# Fitting a minibinder to a YhcH/YjgK/YiaL family protein

A lysine on a strand of the target, a bacterial YhcH/YjgK/YiaL family protein, offered a binder two kinds of chemistry: a charged tip for acidic partners and a hydrocarbon stem for nonpolar ones. A 68-residue minibinder was modelled against this lysine, the neighbouring strands and an adjacent loop.

Target sequence: MIIDKIENISIYKNIPEIARDFILSLKKETPSLGKHVLSESIYANVETYETKLLENGKFEAHKDYIDVQILLKGHEQIFIAPQNSLTISEPYDAKRDIEFYSDNICSFQSIKLDGTNFVMLFPHEAHAPQVSIDEKLENVLKVVVKIKI

Starting binder sequence: GLDPILEQLIRNAERSLQERAESADDPARREKYRRMIERLQSFMDDSPDDDEVLKEIQDIAEELGLDR

This is the structural model for those sequences.
Amino acid sequence: MIIDKIENISIYKNIPEIARDFILSLKKETPSLGKHVLSESIYANVETYETKLLENGKFEAHKDYIDVQILLKGHEQIFIAPQNSLTISEPYDAKRDIEFYSDNICSFQSIKLDGTNFVMLFPHEAHAPQVSIDEKLENVLKVVVKIKI
Amino acid sequence: GLDPILEQLIRNAERSLQERAESADDPARREKYRRMIERLQSFMDDSPDDDEVLKEIQDIAEELGLDR
Repeated sequence: MIIDKIENISIYKNIPEIARDFILSLKKETPSLGKHVLSESIYANVETYETKLLENGKFEAHKDYIDVQILLKGHEQIFIAPQNSLTISEPYDAKRDIEFYSDNICSFQSIKLDGTNFVMLFPHEAHAPQVSIDEKLENVLKVVVKIKI
Repeated sequence: GLDPILEQLIRNAERSLQERAESADDPARREKYRRMIERLQSFMDDSPDDDEVLKEIQDIAEELGLDR
């Protein structure tokens, strides 16, 4: 897992230049909602949703893509755990590139996104996203850059 | 005033709806998109806050199938 300020993203050469450039452009140009194809192996999803209470958080993981997640508006916390420490509740769906887990997220550490930072998540790192901070539900605008392995 | 990020998001949504209305062959679909544009414009006339704007945009995205 990598978490840092967006302004430092150029340090991380394991993030492709196209993805880094797209992420840096977000401060000047707000993308439309939906999917943005950046290259043959990289796309971004721009989405909005209301954050959820802790009790409704759910661990998920991806096999085919690495996530780089950024908020443009709002705040959320994301719980992180090693995939192999969790109990599968929904087996891997190759069509959606997603697997779900039943473990209680409260037992794990979280990180916070607030529009100043990004998080990079690898396939072995399960994450429970979209969780409110201090039980304060709010609508967020999120960009998820997906980098194919 | 409204956050510039959200102003741009609204302009993007309105532009997308206008493009869909102009390219749709089906009169019912064209009318649906026009009604969504009118709804969005009326919503903005009421001076919504940031949270209200994001919720309205989420509703539009769901109606267009953009939320997955």

All structures and outcomes here were computed, and none was confirmed by experiment.

The lysine, target K73, formed salt bridges with binder D3 and D50 and lay against binder I5 and L6. Helix 1 of the binder also met the target loop around T30 to L33, while helix 3 reached target L33 and the strand residues T48, N139 and V140. Each variant carried a single substitution in the binder, made in the best design so far and judged against it.

## Helix 3 and the target strands

E to R at position 62 improved predicted binding, and the substitution was kept. Neither side chain made a steady contact with the target from this spot in helix 3. A turn away, however, binder Q58 gained hydrogen bonds to target T48 and N139 and came to rest against Y49, while binder L54 lost contact with target V140. The charge reversal may have helped indirectly, by changing how the helix sat on the strands.

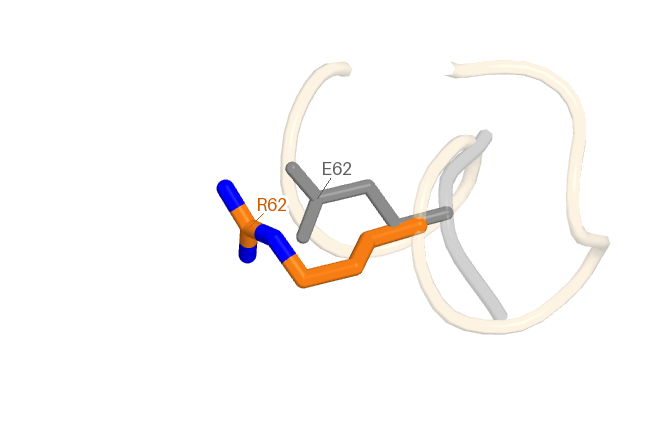
E to R at position 62, with the old side chain gray and the new one orange; target residues, blue in close-ups, were too distant to draw. In every panel, a dashed line is a polar contact in that particular model; the description keeps to bonds found in a majority of the models.

With L to R at position 54, predicted binding was far weaker. The leucine had lain against target N139, whereas the arginine variant could not be placed reliably on the target. A long, positive side chain was probably hard to accommodate here, close to the like charge of target K73.

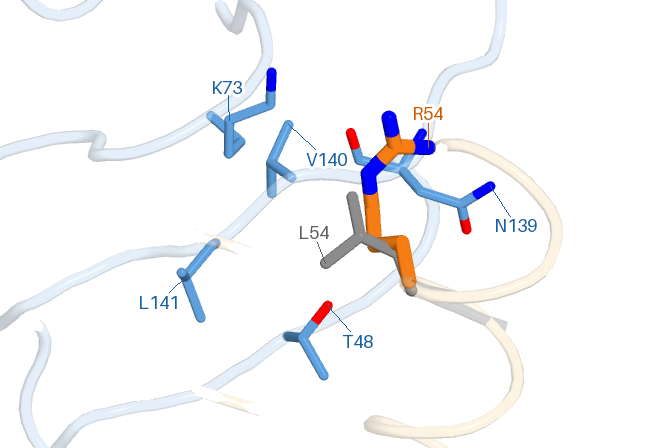
L to R at position 54, laid onto the earlier design's pose, with target T48, K73, N139, V140 and L141.

## Helix 1 along the target loop

Q to A at position 8 reduced predicted binding. Glutamine had rested against target T30, which the methyl group of alanine only grazed. Binder L66 picked up a contact with target L33, but this apparently did not make up for the shorter reach toward the loop.

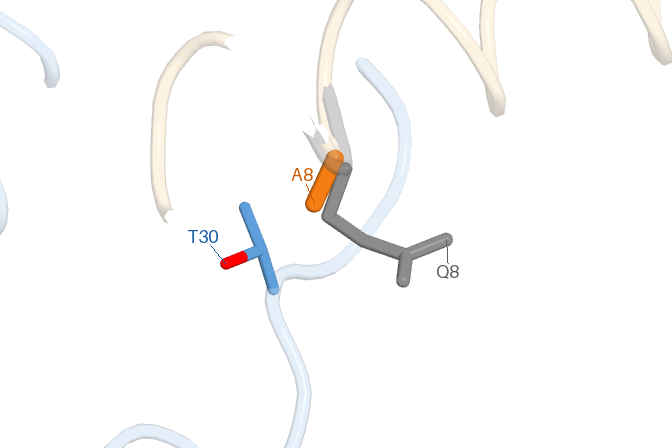
Q to A at position 8, beside target T30.

The variant with L to F at position 9 was expected to be a weaker binder. Leucine had fitted among target T30, L33 and L141, and phenylalanine kept these partners while adding P31, S32 and V46. Elsewhere, binder L66 reached target L33, but binder I5 came away from target K73. The larger ring may have displaced helix 1, so that touching more of the target did not amount to a better fit.

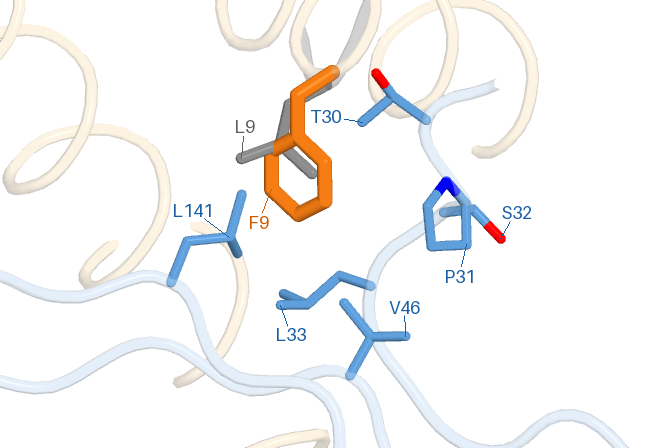
L to F at position 9, among target T30, P31, S32, L33, V46 and L141.

## Around target N139 and K73

D to F at position 51 sharply reduced predicted binding. From helix 3, the aspartate had formed a hydrogen bond with target N139, and with phenylalanine no dependable arrangement of the complex emerged. The ring could not supply that bond, and it also added bulk and removed a charge, any of which could have contributed.

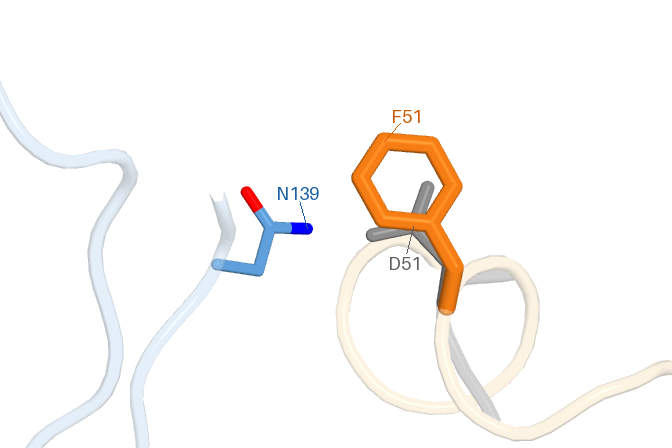
D to F at position 51, next to target N139.

After I to D at position 5, the design was predicted to bind far worse. The isoleucine, in helix 1, had leaned on target K73, but the variant's placement was too uncertain to assign contacts. A likely cause was the cost of drawing a carboxylate out of water into the partly nonpolar surroundings of target L72, L141 and the stem of K73.

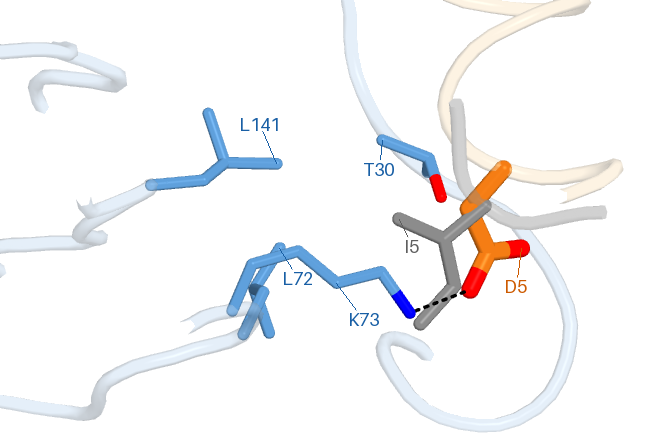
I to D at position 5, with target T30, L72, K73 and L141.

L to F at position 6 made predicted binding much weaker. This leucine had also lain along target K73, and its replacement left the binder without a well-defined position. Because both side chains were nonpolar, the difficulty was probably the size or shape of the rigid ring.

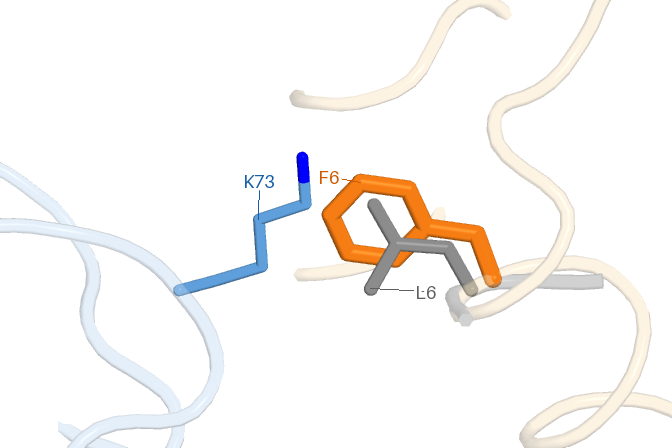
L to F at position 6, beside target K73.

## Polar groups at the loop and strands

S to Q at position 16 strengthened predicted binding and was carried forward along with R62. Serine had made no lasting contact from helix 1, whereas the longer glutamine formed a hydrogen bond to the backbone of target L33. Binder L66 also settled against target L33 and G34, although binder Q58 lost its hydrogen bond to target T48. The added reach of the amide plausibly secured this end of the target loop.

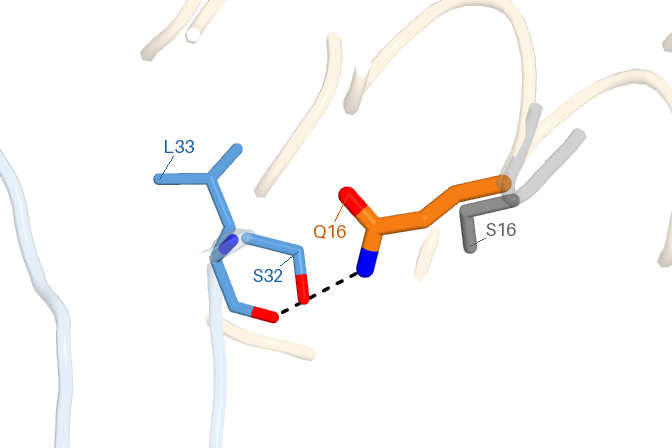
S to Q at position 16, with target S32 and L33.

Following D to N at position 51, predicted binding was reduced. Asparagine formed a hydrogen bond with target N139, as aspartate had, so the contacts did not explain the difference. Since a near match in size and the much larger phenylalanine both fell short, the negative charge itself may have mattered.

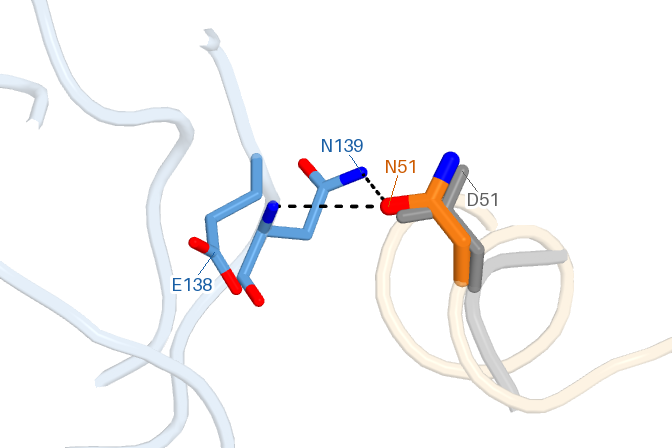
D to N at position 51, near target E138 and N139.

## Side chains facing target T30 and L33

I to V at position 5 left predicted binding essentially unchanged, and isoleucine was retained. Isoleucine had touched target K73 while its backbone formed a hydrogen bond with target T30. Valine lacked that bond but lay against both residues, and binder Q58 regained its hydrogen bond to target T48. A slightly smaller branched hydrocarbon seemed able to do a job that aspartate could not.

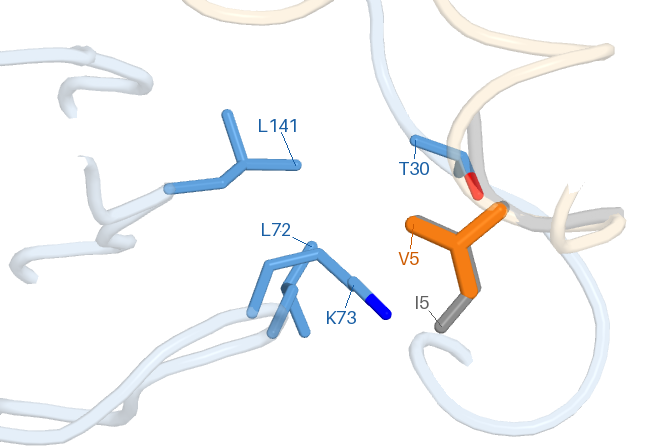
I to V at position 5, with target T30, L72, K73 and L141.

The variant with A to S at position 61 was predicted to bind about as well as the best design so far and was not adopted. From helix 3, alanine and serine alike only brushed target L33. So slight a contact probably gave the added hydroxyl little to gain or disturb.

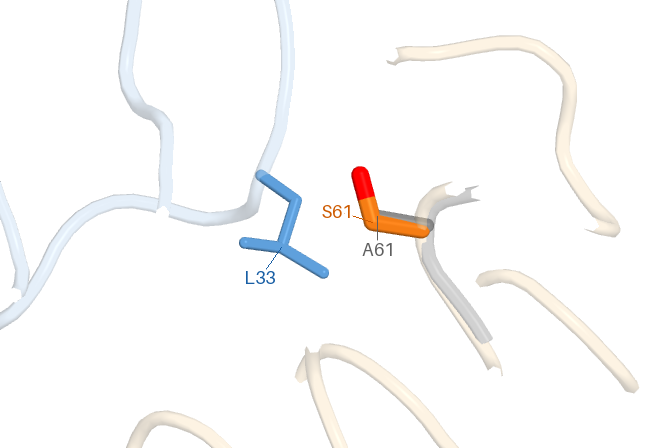
A to S at position 61, near target L33.

## Helix 3 and the binder's tail

Q to A at position 58 greatly weakened predicted binding. Glutamine had stretched across target T48 and Y49 and formed a hydrogen bond with N139, while alanine touched only T48. Glutamine's value appeared to lie in combining enough length to cover the strand with an amide able to pair with the target asparagine.

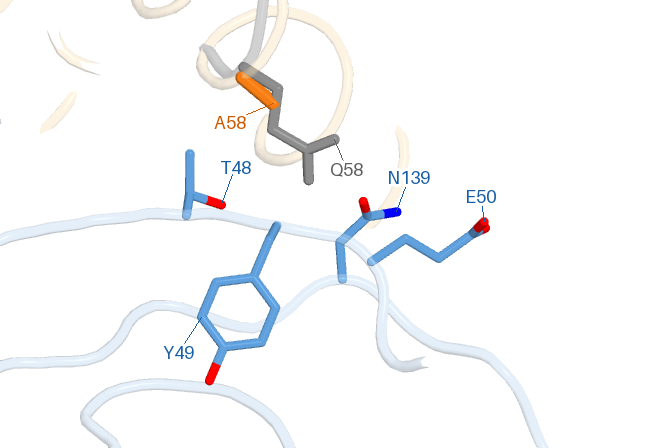
Q to A at position 58, facing target T48, Y49, E50 and N139.

With L to I at position 66, the design was expected to be a weaker binder. From the loop at the binder's C terminus, leucine had covered target L33 and G34, but isoleucine met only L33. The two isomers differed in where they branched, and branching nearer the backbone may have prevented a close approach to the glycine.

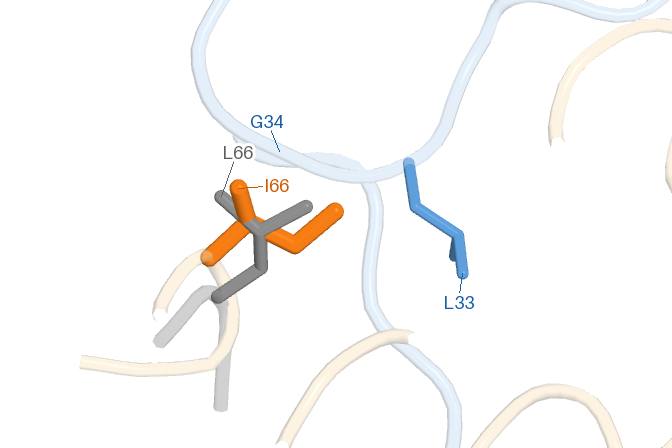
L to I at position 66, with target L33 and G34.

I to R at position 57 brought a large drop in predicted binding. Isoleucine had made a nonpolar contact between helix 3 and target L33, and the arginine variant yielded no trustworthy model of the complex. The target leucine offered nothing to pair with a charge, which probably made the guanidinium group costly to bury.

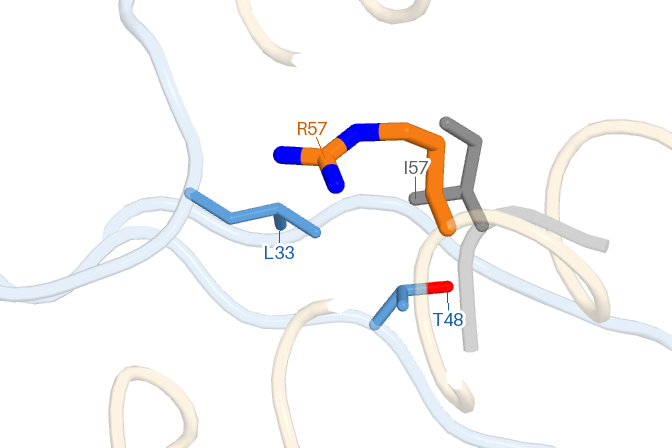
I to R at position 57, beside target L33 and T48.

## The surface beside target K73

L to Q at position 54 reduced predicted binding. Glutamine kept leucine's contact with target N139 and added one with K73, but binder D51 lost its hydrogen bond to target N139. Taken with the arginine result, this suggested that the position suited a nonpolar side chain, with a neutral polar group less disruptive than a longer, charged one.

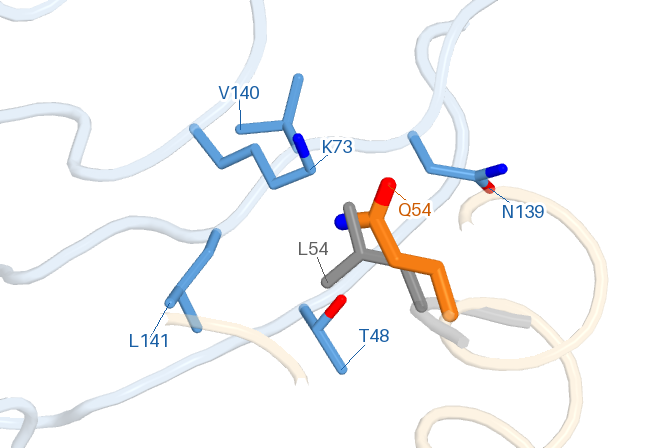
L to Q at position 54, among target T48, K73, N139, V140 and L141.

The variant carrying I to H at position 5 was predicted to bind much worse. Histidine formed a hydrogen bond with target T30 and lay against L72 instead of K73. Farther along helix 1, binder L9 exchanged target L33 for S32, binder N12 lost contact with target S32, and binder Q16 lost its bond to the target L33 backbone. New contacts from binder D50 to target K73 and from binder Q58 to the target T48 backbone did not compensate. The flat, polar ring seemed to have shifted the helix, consistent with a preference here for compact hydrocarbons such as isoleucine and valine.

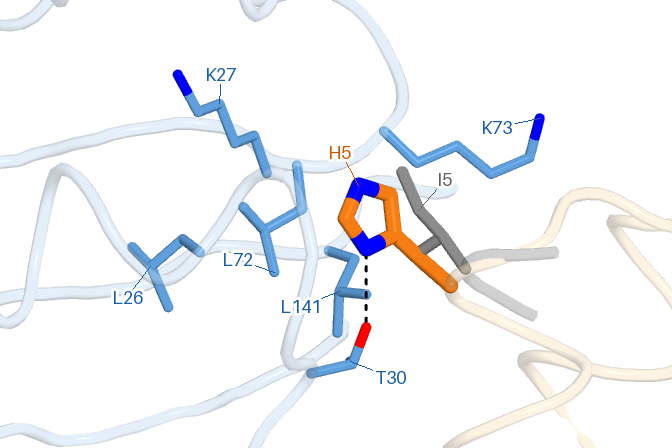
I to H at position 5, with target L26, K27, T30, L72, K73 and L141.

## Helix positions in and around the contact surface

E to A at position 56 improved predicted binding, and A56 joined R62 and Q16 in the best design so far. Neither residue held a steady contact with the target, so the interface offered no direct explanation. Alanine's strong helix-forming tendency or the removal of a negative charge from helix 3 may have been responsible.

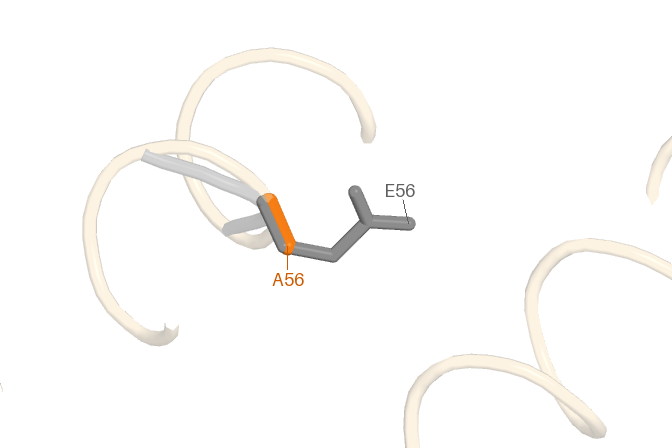
E to A at position 56, with no target residue near enough to draw.

A to F at position 13 weakened predicted binding. This helix 1 position had no persistent target contact before or after. Binder I57 nevertheless lost contact with target T48, and binder L66 with target L33 and G34, while binder D50 gained packing against target K73. The ring may have crowded the binder's own helices and moved those distant side chains.

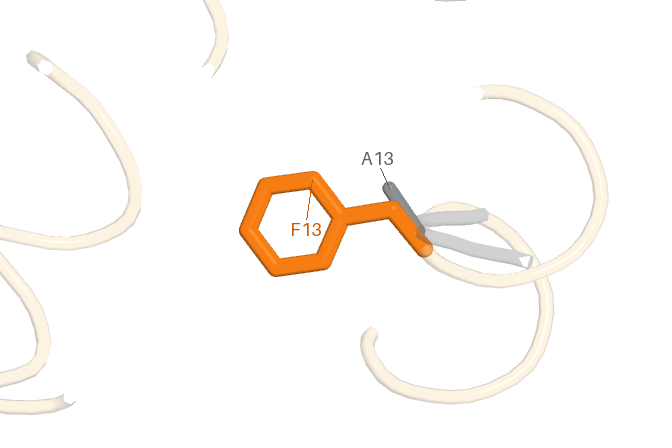
A to F at position 13, with no target residue within drawing range.

D to N at position 51, now made in the design containing A56, again reduced predicted binding. Aspartate had formed a hydrogen bond with target N139, and asparagine bonded to that residue's backbone. The repeated outcome supported the inference that the carboxylate contributed something beyond a hydrogen bond alone.

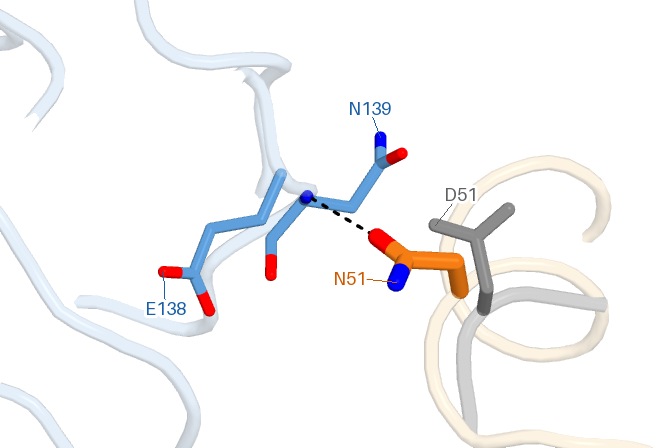
D to N at position 51, shown with target E138 and N139.

## The whole interface

The best design overall combined S to Q at position 16, E to A at position 56 and E to R at position 62. It was predicted to bind far better than the starting design, and its interface was modelled with confidence.

Final binder sequence: GLDPILEQLIRNAERQLQERAESADDPARREKYRRMIERLQSFMDDSPDDDEVLKAIQDIARELGLDR

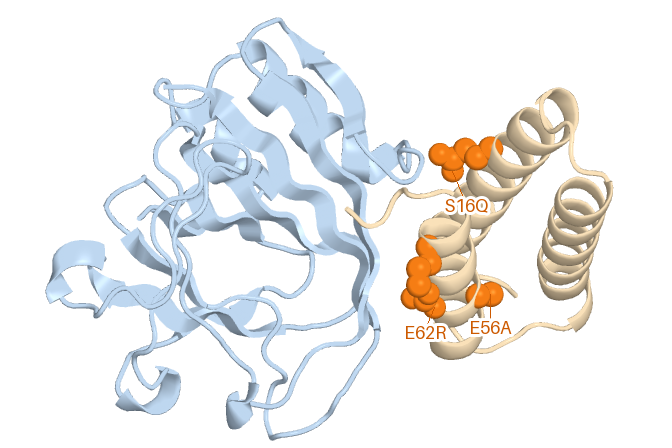
The final complex, with the target pale blue, the binder pale orange and the side chains that differed from the start as orange spheres.

Around target K73, the predictions favored branched hydrocarbons on the binder: isoleucine or valine at position 5 and leucine at 6. Binder D3 and D50 supplied salt bridges to the same lysine, though neither was varied. Along the target loop, the preferred binder had leucines at 9 and 66 and isoleucine at 57 against target L33, with the amides of binder Q8, N12 and Q16 suited to hydrogen bonding with the loop backbone. Of these, N12 went untested. On the strands, the predictions favored aspartate at 51 and leucine at 54 beside target N139, and glutamine at 58 spanning target T48, Y49 and N139. Away from direct contact, they preferred alanine at 56 and arginine at 62 to the original glutamates.

The substitutions to avoid, by the same predictions, put charged or polar groups at binder positions 5, 54 or 57, or rings at 5, 6, 9, 13 or 51. Trimming Q8 or Q58 to alanine, neutralizing D51 and moving the branch of L66 were also disfavored. The modelled site was best served by aliphatic side chains of closely matched size, bordered by polar groups long enough to reach their partners.